# Side-chain swaps in an antibody Fv against venom protein 59.1

The target is venom protein 59.1 from Lychas mucronatus, possibly one domain of it: EQECNCDKSCEPVKDCTFGTAMDKCGCCEVCAVGIGHFCGKFFNNAVCAEGLKCAKLGEGADGEALEICLRA

The starting Fv, with heavy (HC) and light (LC) chains each numbered sequentially: VH: QVQLQESGPGLVKPSQTLSLTCSFSGFSLSTSEDISGWIRQPSGKGLEWLAHILYKDLKAYNPSLKSRLTISKDTSKNQVSLKITSVTAADTAVYFCAHGDNYAGTFEYWGQGTLVTVSS VL: DIQMTQSTSSLSASVGDRVTITCRASQSINELLNWYQQKPGKAVKLLIYYADNLESGVPSRFSGSGSGTDYTLTISSLQQEDFATYFCQQFNLNNNTFGQGTKLEIK

Predicted structure:
Amino acid sequence: EQECNCDKSCEPVKDCTFGTAMDKCGCCEVCAVGIGHFCGKFFNNAVCAEGLKCAKLGEGADGEALEICLRA
Amino acid sequence: QVQLQESGPGLVKPSQTLSLTCSFSGFSLSTSEDISGWIRQPSGKGLEWLAHILYKDLKAYNPSLKSRLTISKDTSKNQVSLKITSVTAADTAVYFCAHGDNYAGTFEYWGQGTLVTVSS
Amino acid sequence: DIQMTQSTSSLSASVGDRVTITCRASQSINELLNWYQQKPGKAVKLLIYYADNLESGVPSRFSGSGSGTDYTLTISSLQQEDFATYFCQQFNLNNNTFGQGTKLEIK
Repeated sequence: EQECNCDKSCEPVKDCTFGTAMDKCGCCEVCAVGIGHFCGKFFNNAVCAEGLKCAKLGEGADGEALEICLRA
Repeated sequence: QVQLQESGPGLVKPSQTLSLTCSFSGFSLSTSEDISGWIRQPSGKGLEWLAHILYKDLKAYNPSLKSRLTISKDTSKNQVSLKITSVTAADTAVYFCAHGDNYAGTFEYWGQGTLVTVSS
Repeated sequence: DIQMTQSTSSLSASVGDRVTITCRASQSINELLNWYQQKPGKAVKLLIYYADNLESGVPSRFSGSGSGTDYTLTISSLQQEDFATYFCQQFNLNNNTFGQGTKLEIK
């Protein structure tokens, strides 16, 4: 689990196909992922584009929540 | 530019194992959070999903065919493969590979398909 | 397992018509549904993903709608190049199911 620490500098973002969103901790702006794309903890903490929510589709073999971006 | 190319034997005798390979260009399988799958179409019929392999090598198979199917990924060759054991004439079809970048179940890119005929 | 039914296997229409193709799931699928176009001798083409999102490069006359168990693909003004077979596809982590296809033919 990633510990939130907003003291670190943010990497710049460019050419975000689905726009930008704040990262999980609210520290940095990151490129968002679009509808139907994998998101959340087990997918590099990917954040869904505006108007979408990261929702559980099911579980993997190890019990990890497998999530995709759905309409809010 | 993402491109997919199926490679297969063309003709296979009954009871043999059918081996198919999908070669990818325009991206690397080792770095993508994606789905790759195999779909077939017998002449004049609809599309039938066979198998897919997802992020972290999560595999799924068509339940009616599961005992005969094996999907695998070779990131060093940038390829996804399918084996179908104990083939019969019912396995005669055009075989497609397909891929979705960062999708859980959407096949954004498809190969042109390769015809496999099972015949004595 | 989820069954996908395209109740119309063949549909006749004229250039300029508004055409609707339907797809019904045996249970709710939460809009996890795609639409594909297939023409003879061509690679299958994604048209609509996640029920109503238009794929890049697909003409705006195509649209998707639906929720729960009932989904539609609409072509607002049919063009000559739209005569093809159309498939819906539902997905989840463990399975994919295509409808049997709807062939759109010249009336």

Every structure and binding outcome here is computed, and none comes from a measurement.

## Design 1: HC N102Q + LC L32K

HC N102Q + LC L32K seems to hurt predicted binding. In the parent, meaning the best design so far, HC N102 in CDR-H3 rests against target H37, while LC L32 in CDR-L1 grazes target L57, I68 and L70. The variant cannot be placed reliably, so its contacts are unknown. A charge beside that hydrophobic patch may be costly, but neither swap is isolated. Both are dropped.

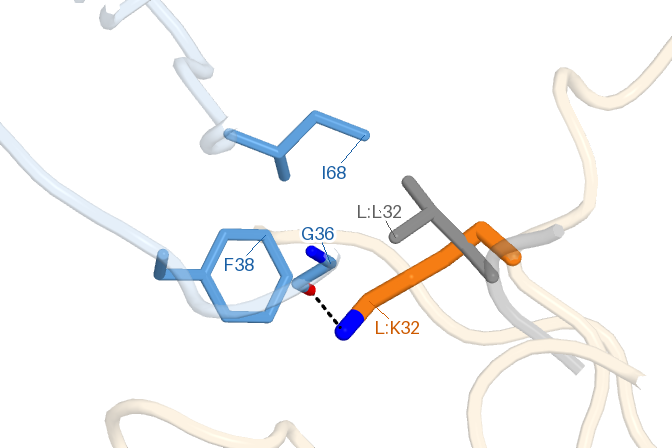
LC L32K, with the old binder overlaid on the new pose, shows the old side chain in gray, the new in orange, and target G36, F38 and I68 in blue. Only one of the repeated predictions is pictured each time, with dashes for its possible hydrogen bonds; the text follows the consensus of the predictions, so the two can differ.

## Design 2: HC N102P + HC A104L + LC L32K + LC N95S

HC N102P + HC A104L + LC L32K + LC N95S is probably looser than the parent, by prediction. Again, no trustworthy pose emerges. Proline restricts the backbone beside target H37, and leucine adds bulk where HC A104 meets target F38, so either could disturb CDR-H3. The lysine remains a suspect, while LC N95 has no stable contact to lose. The parent stays.

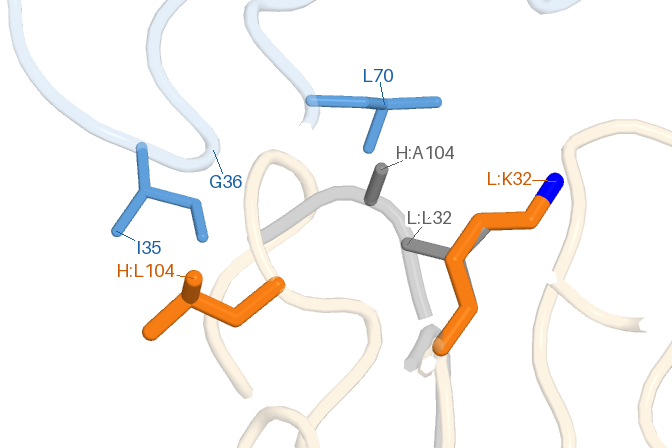
HC A104L + LC L32K with target I35, G36 and L70, the old binder overlaid on the new pose.

## Design 3: HC Y55L + LC D52E

The modeled complex suggests that HC Y55L + LC D52E tightens binding. In CDR-H2, HC Y55 touches target F43, whereas leucine lies against both F38 and F43. In CDR-L2, glutamate keeps the salt bridge to target R71 and, being one methylene longer, also leans against it. LC N53 loses target I35. Either improved fit could explain the gain, and both swaps enter the parent.

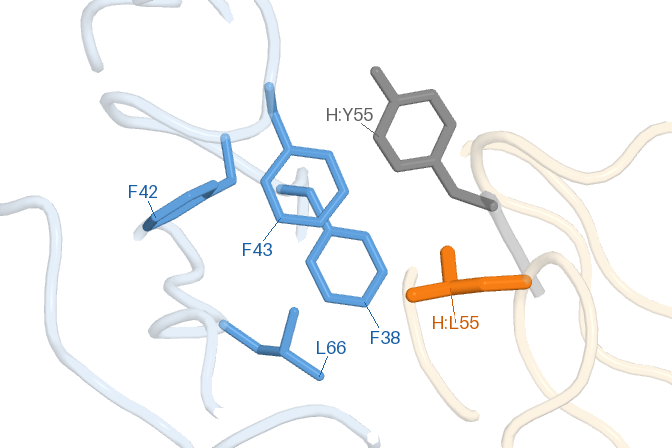
HC Y55L with target F38, F42, F43 and L66.

## Design 4: LC Y50H + LC F91V

LC Y50H + LC F91V is predicted to be unfavorable. LC Y50 covers target I35 and G36, but the smaller, more polar histidine keeps only G36. In CDR-L3, LC 91 skims target L57 with either residue.

Farther away, HC L55 leaves target F38 and F43, and HC A104 loses its backbone hydrogen bond to target G36. New contacts, including HC L58 on target L66, apparently fail to compensate. Neither swap is kept.

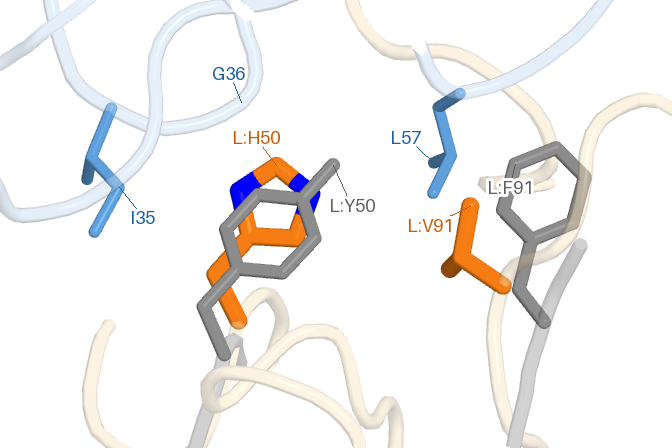
LC Y50H + LC F91V with target I35, G36 and L57.

## Design 5: HC L55I

With HC L55I, predicted affinity stays about flat. Isoleucine, which branches closer to the backbone, retains target F38 and F43 and adds L66, but neighboring HC L54 loses target F38. This looks like an even trade of hydrophobic contacts, and the parent keeps leucine.

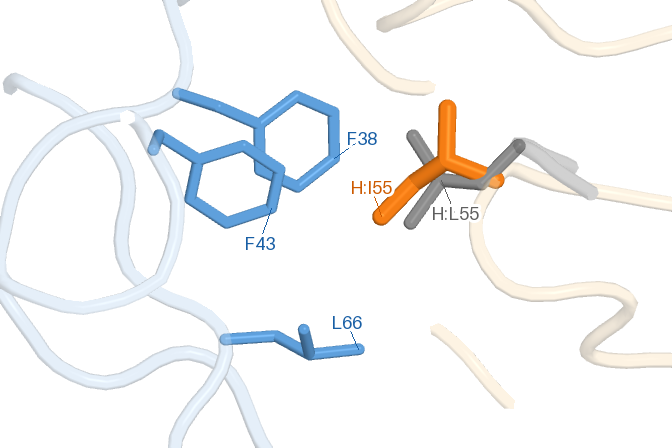
HC L55I with target F38, F43 and L66.

## Design 6: HC A104N + LC E31Q

In the presence of HC A104N + LC E31Q, modeled binding appears diminished. Like alanine, HC N104 hydrogen-bonds to the backbone of target G36 and touches F38, and it also reaches I68. Neutral LC Q31, however, gives up the salt bridge to target R71, and the bridge from LC E52 disappears too.

Lost charge pairing is a plausible cause, although HC L55 also loses target F43 and LC Y50 loses target I35. The parent is unchanged.

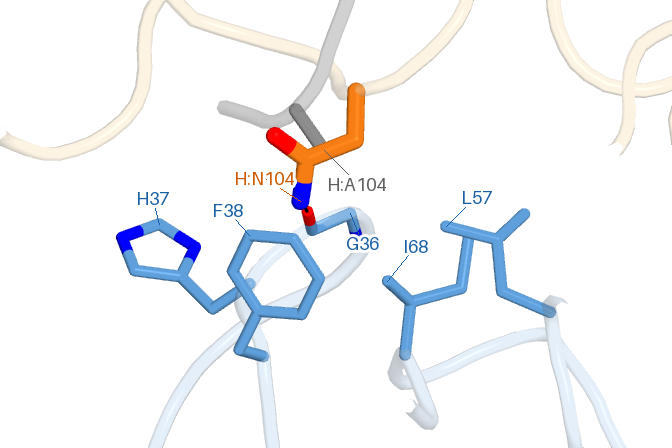
HC A104N with target G36, F38 and I68.

## Design 7: HC L55Y + LC N30D

HC L55Y + LC N30D seems to hurt computed binding. Tyrosine leaves target F38 and spreads across F42, F43, E64 and L66, while LC D30 loses the asparagine's faint touch on target L70. HC K56 gains a salt bridge to target E64, but the HC A104 bond to target G36 goes, as does LC packing against target I35 and L57. Those losses may outweigh the gains. Both swaps are discarded.

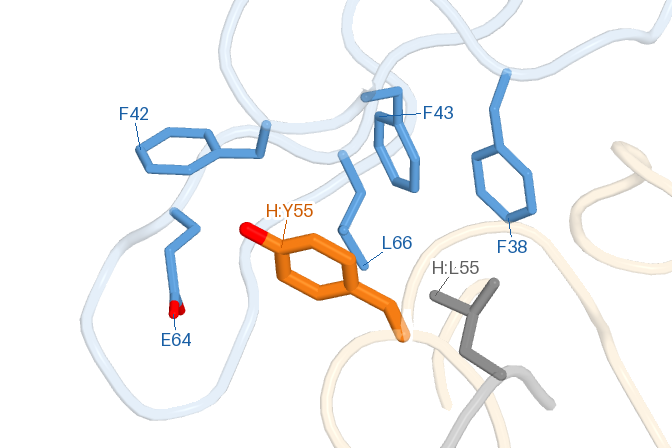
HC L55Y with target F38, F42, F43, E64 and L66.

## Design 8: HC E33H + LC N30W

Prediction flags HC E33H + LC N30W as probably looser than the parent. Both original residues only brush the target. Now HC H33 in CDR-H1 settles against target F38, LC W30 meets target L57, and HC L58 reaches target A61 and L66. These added contacts do not explain the decline, and the parent stays.

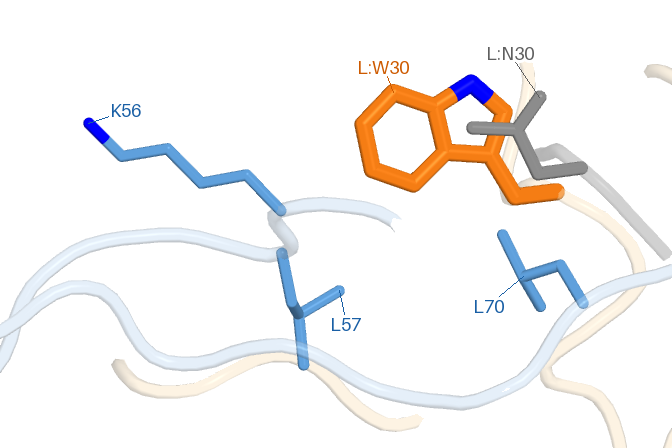
LC N30W with target K56, L57 and L70.

## Design 9: HC N102Q + HC Y103I

The modeled complex suggests that HC N102Q + HC Y103I strengthens binding. HC 102 exchanges a backbone hydrogen bond to target H37 for packing against that residue. HC Y103 hardly reaches target I35 and G36, whereas isoleucine sits against G36. LC Y50 also gains target L70.

Glycine leaves its backbone exposed, which may suit a compact hydrophobic neighbor. The credit belongs to the pair, and both swaps carry forward.

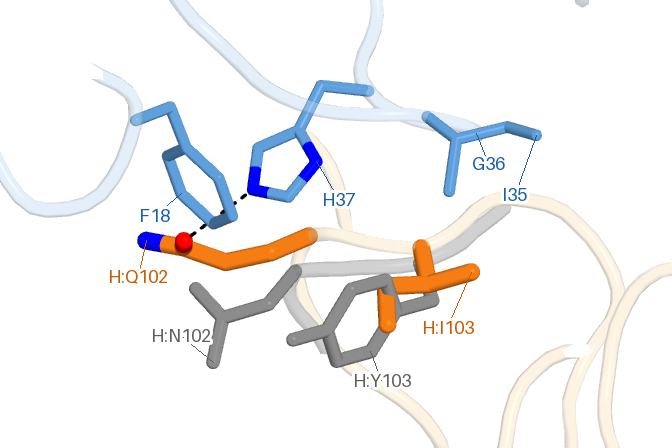
HC N102Q + HC Y103I with target F18, I35, G36 and H37.

## Design 10: LC E52Y + LC L93M

LC E52Y + LC L93M has essentially no predicted effect. Tyrosine replaces the salt bridge to target R71 with a hydrogen bond and packing, as aromatic side chains often can with arginine. In CDR-L3, methionine covers target L57, G58 and L66 just as leucine does. Each seems a workable substitute, but neither is adopted.

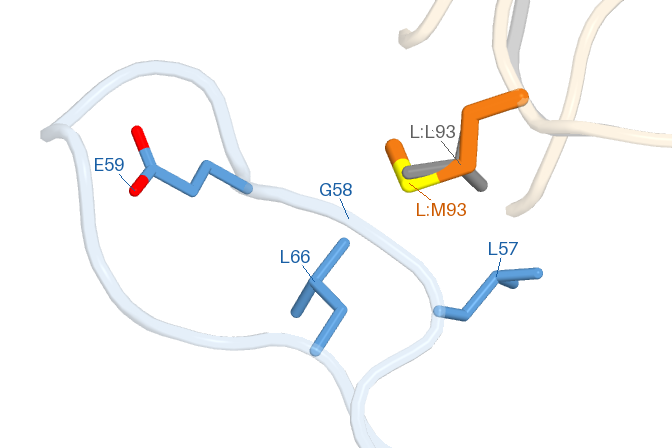
LC L93M with target L57, G58, E59 and L66.

## Design 11: HC L55Y

With HC L55Y alone, predicted affinity goes down. Tyrosine keeps target F43 and L66 and hydrogen-bonds to the backbone of F42, but loses F38. HC E33 and HC L54 also lose target F38, so uncovering that ring may cost more than the new bond returns. Leucine is preferred in this background and stays.

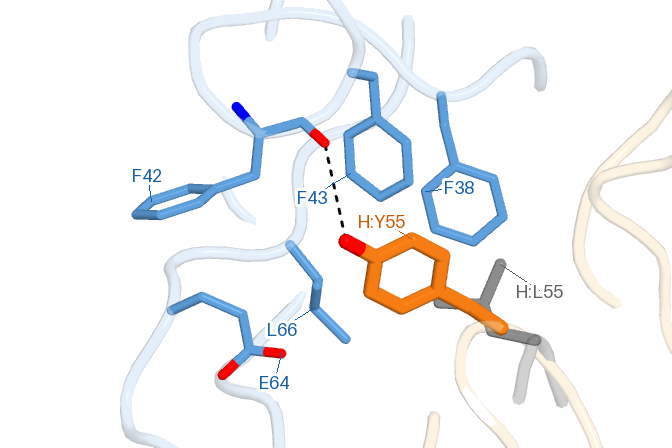
HC L55Y with target F38, F42, F43, E64 and L66.

## Design 12: HC L55Y + LC L32K + LC E52D + LC N96S

With HC L55Y + LC L32K + LC E52D + LC N96S present, predicted binding appears greatly diminished. The set repeats the tyrosine just tested, puts lysine beside target L57, I68 and L70, and shortens the acid paired with target R71. LC N96 has no lasting contact in the parent. The new pose is too uncertain to show what goes astray, and nothing is kept.

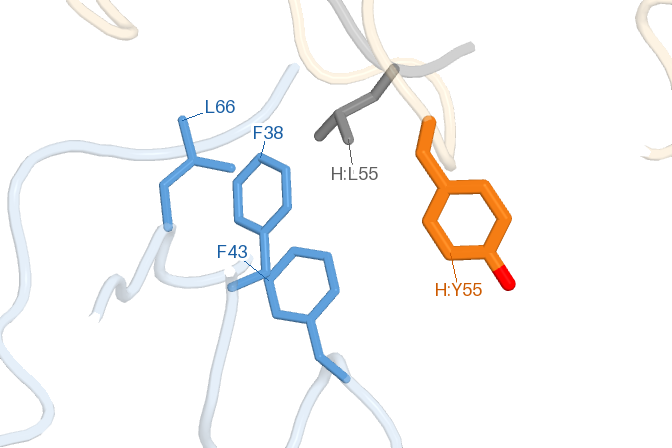
HC L55Y with target F38, F43 and L66.

## Design 13: HC L55Y + HC D101Q + LC L32K + LC N96S

HC L55Y + HC D101Q + LC L32K + LC N96S seems to help predicted binding. HC Y55 leaves target F38, keeps F43 and L66, and both touches and hydrogen-bonds to E64. LC K32 now lies against target L57, plausibly through its hydrocarbon stem, and LC Y49 gains target I35. Neither HC 101 nor LC 96 contacts the target steadily, before or after.

This differs from design 12 only in gaining HC D101Q and retaining LC E52. Removing the aspartate might alter CDR-H3 so that the other swaps fit, but the contacts do not establish that, and the longer acid could matter too. All four swaps enter the parent.

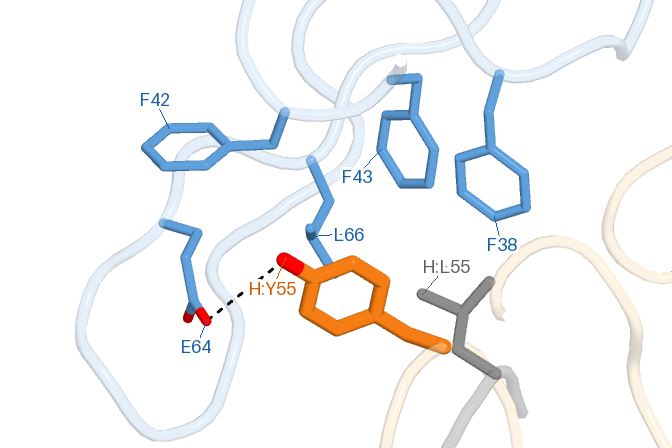
HC L55Y with target F38, F42, F43, E64 and L66.

## Design 14: LC Y49F

LC Y49F is probably slightly tighter than the parent, as computed. This framework position rests against target I35 with either ring. Removing a hydroxyl beside a hydrophobic side chain may lower the cost of shedding water, though the unchanged contacts offer no explanation themselves. Phenylalanine carries forward.

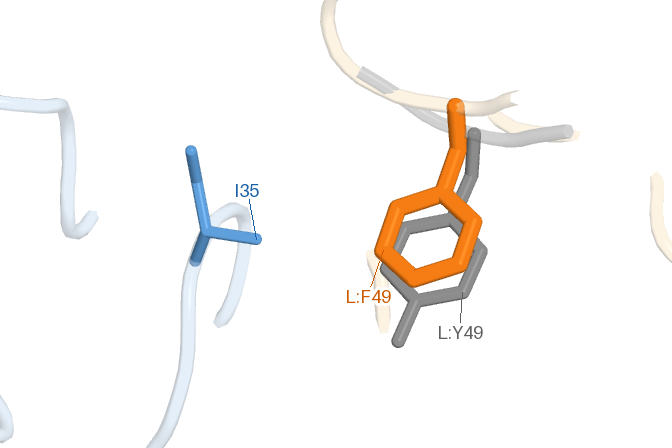
LC Y49F with target I35.

## Design 15: HC Y55L + LC E31I + LC Y50L + LC E52W

The model suggests that HC Y55L + LC E31I + LC Y50L + LC E52W loosens binding sharply. The swaps remove the acids paired with target R71, the ring spanning target I35, G36, I68 and L70, and the tyrosine bonded to target E64. Leaving the arginine without a countercharge may be especially costly, but there is no dependable pose from which to apportion blame. The parent stays.

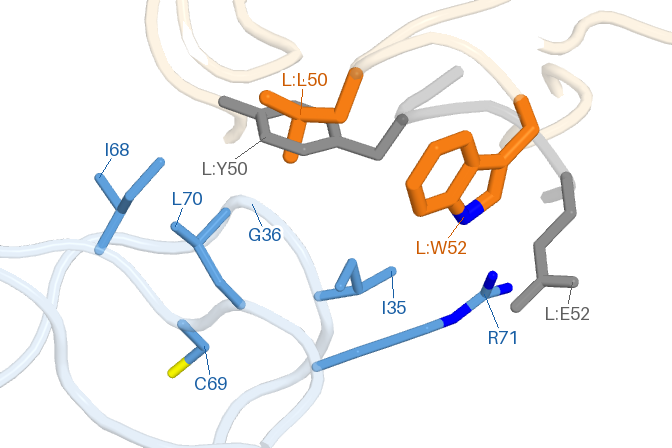
LC Y50L + LC E52W with target I35, G36, I68, L70 and R71.

## Design 16: HC I103L + LC Y50I

HC I103L + LC Y50I is computed to be unfavorable. HC 103 still meets target G36, while LC I50 keeps target I35, G36 and L70 but misses I68. HC A104 loses its backbone bond to target G36, although new hydrogen bonds form to the backbone of target F38 and F42. The lost reach of the ring is a reasonable suspect. Both swaps are dropped.

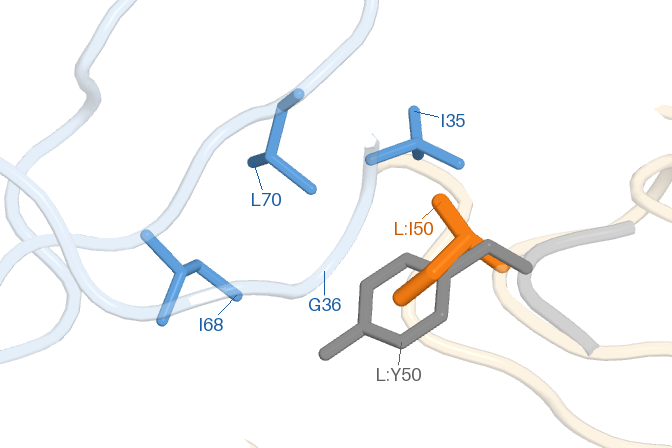
LC Y50I with target I35, G36, I68 and L70.

## Design 17: HC Y55I + LC Y50V

With HC Y55I + LC Y50V, predicted affinity falls. HC I55 holds only target F43, giving up E64 and L66. LC V50 holds only target I35, giving up G36, I68 and L70. HC L58 and LC F91 pick up target L66 and I68 respectively, but apparently cannot replace the broad coverage of the tyrosines. The parent keeps both rings.

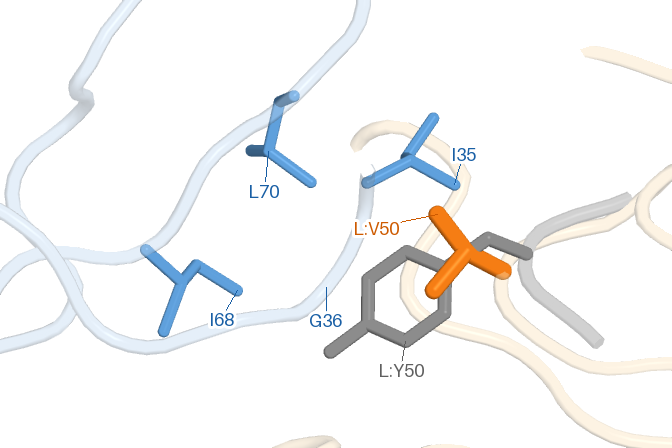
LC Y50V with target I35, G36, I68 and L70.

## Design 18: HC Y55W + LC E31D

In the presence of HC Y55W + LC E31D, modeled binding appears largely unaffected. Tryptophan loses the hydrogen bond to target E64 but keeps the tyrosine's packing and adds target F42, perhaps an even exchange. LC D31 preserves the salt bridge to target R71, suggesting that charge matters more than length there. The parent is retained.

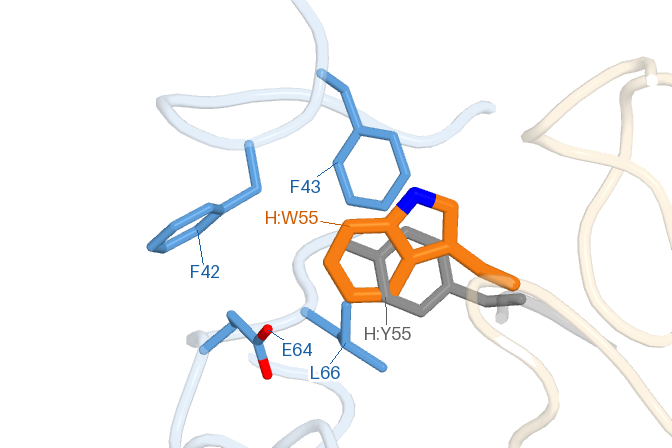
HC Y55W with target F42, F43, E64 and L66.

## Design 19: HC I103Y + LC S96N

HC I103Y + LC S96N seems to hurt predicted binding slightly. Both swaps restore starting residues. Tyrosine rests against target H37 instead of G36, and LC 96 still makes no stable contact. This fits a modest preference for isoleucine at HC 103, although an indirect effect of LC 96 remains possible. Neither swap is kept.

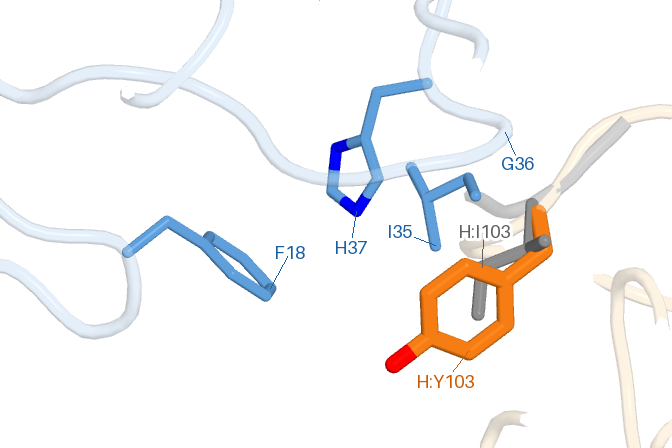
HC I103Y with target F18, I35, G36 and H37.

## The final design

The best overall is design 14: VH: QVQLQESGPGLVKPSQTLSLTCSFSGFSLSTSEDISGWIRQPSGKGLEWLAHILYKDLKAYNPSLKSRLTISKDTSKNQVSLKITSVTAADTAVYFCAHGQQIAGTFEYWGQGTLVTVSS VL: DIQMTQSTSSLSASVGDRVTITCRASQSINEKLNWYQQKPGKAVKLLIFYAENLESGVPSRFSGSGSGTDYTLTISSLQQEDFATYFCQQFNLNNSTFGQGTKLEIK

It carries HC D101Q + HC N102Q + HC Y103I + LC L32K + LC Y49F + LC D52E + LC N96S, with HC 55 back at tyrosine. Its predicted binding is far better than that of the start, and its interface is modeled with moderate confidence.

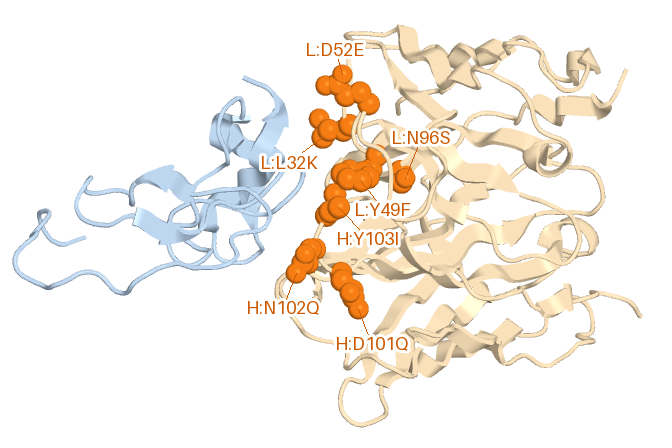
The whole final complex, with the target pale blue, the binder pale orange, and side chains that differ from the start as orange spheres.

## What this target wants from a binder

The predictions favor broad hydrophobic coverage supported by charge pairing. LC Y50 spans target I35, G36, I68 and L70, with phenylalanine slightly preferred beside it at LC 49. Target R71 pairs with acids at LC 31 and LC 52, although tyrosine seems tolerated at the latter. Leucine or methionine at LC 93 covers target L57, G58 and L66.

In CDR-H3, the favored combination is HC Q102 against target H37, HC I103 against target G36, and HC A104 bonding to the backbone of target G36 while touching F38. HC 55 suits a sizable hydrophobic side chain against target F43, and the choice depends on context. Leucine beats tyrosine in an earlier parent, while the final design uses tyrosine, which joins HC K56 in engaging target E64.

The predictions argue against shrinking LC Y50 or removing the charge at LC 31, though these changes are only tested alongside others. They also caution against moving LC K32 into another background, since it is favored only together with HC Y55, HC Q101, LC E52 and LC S96.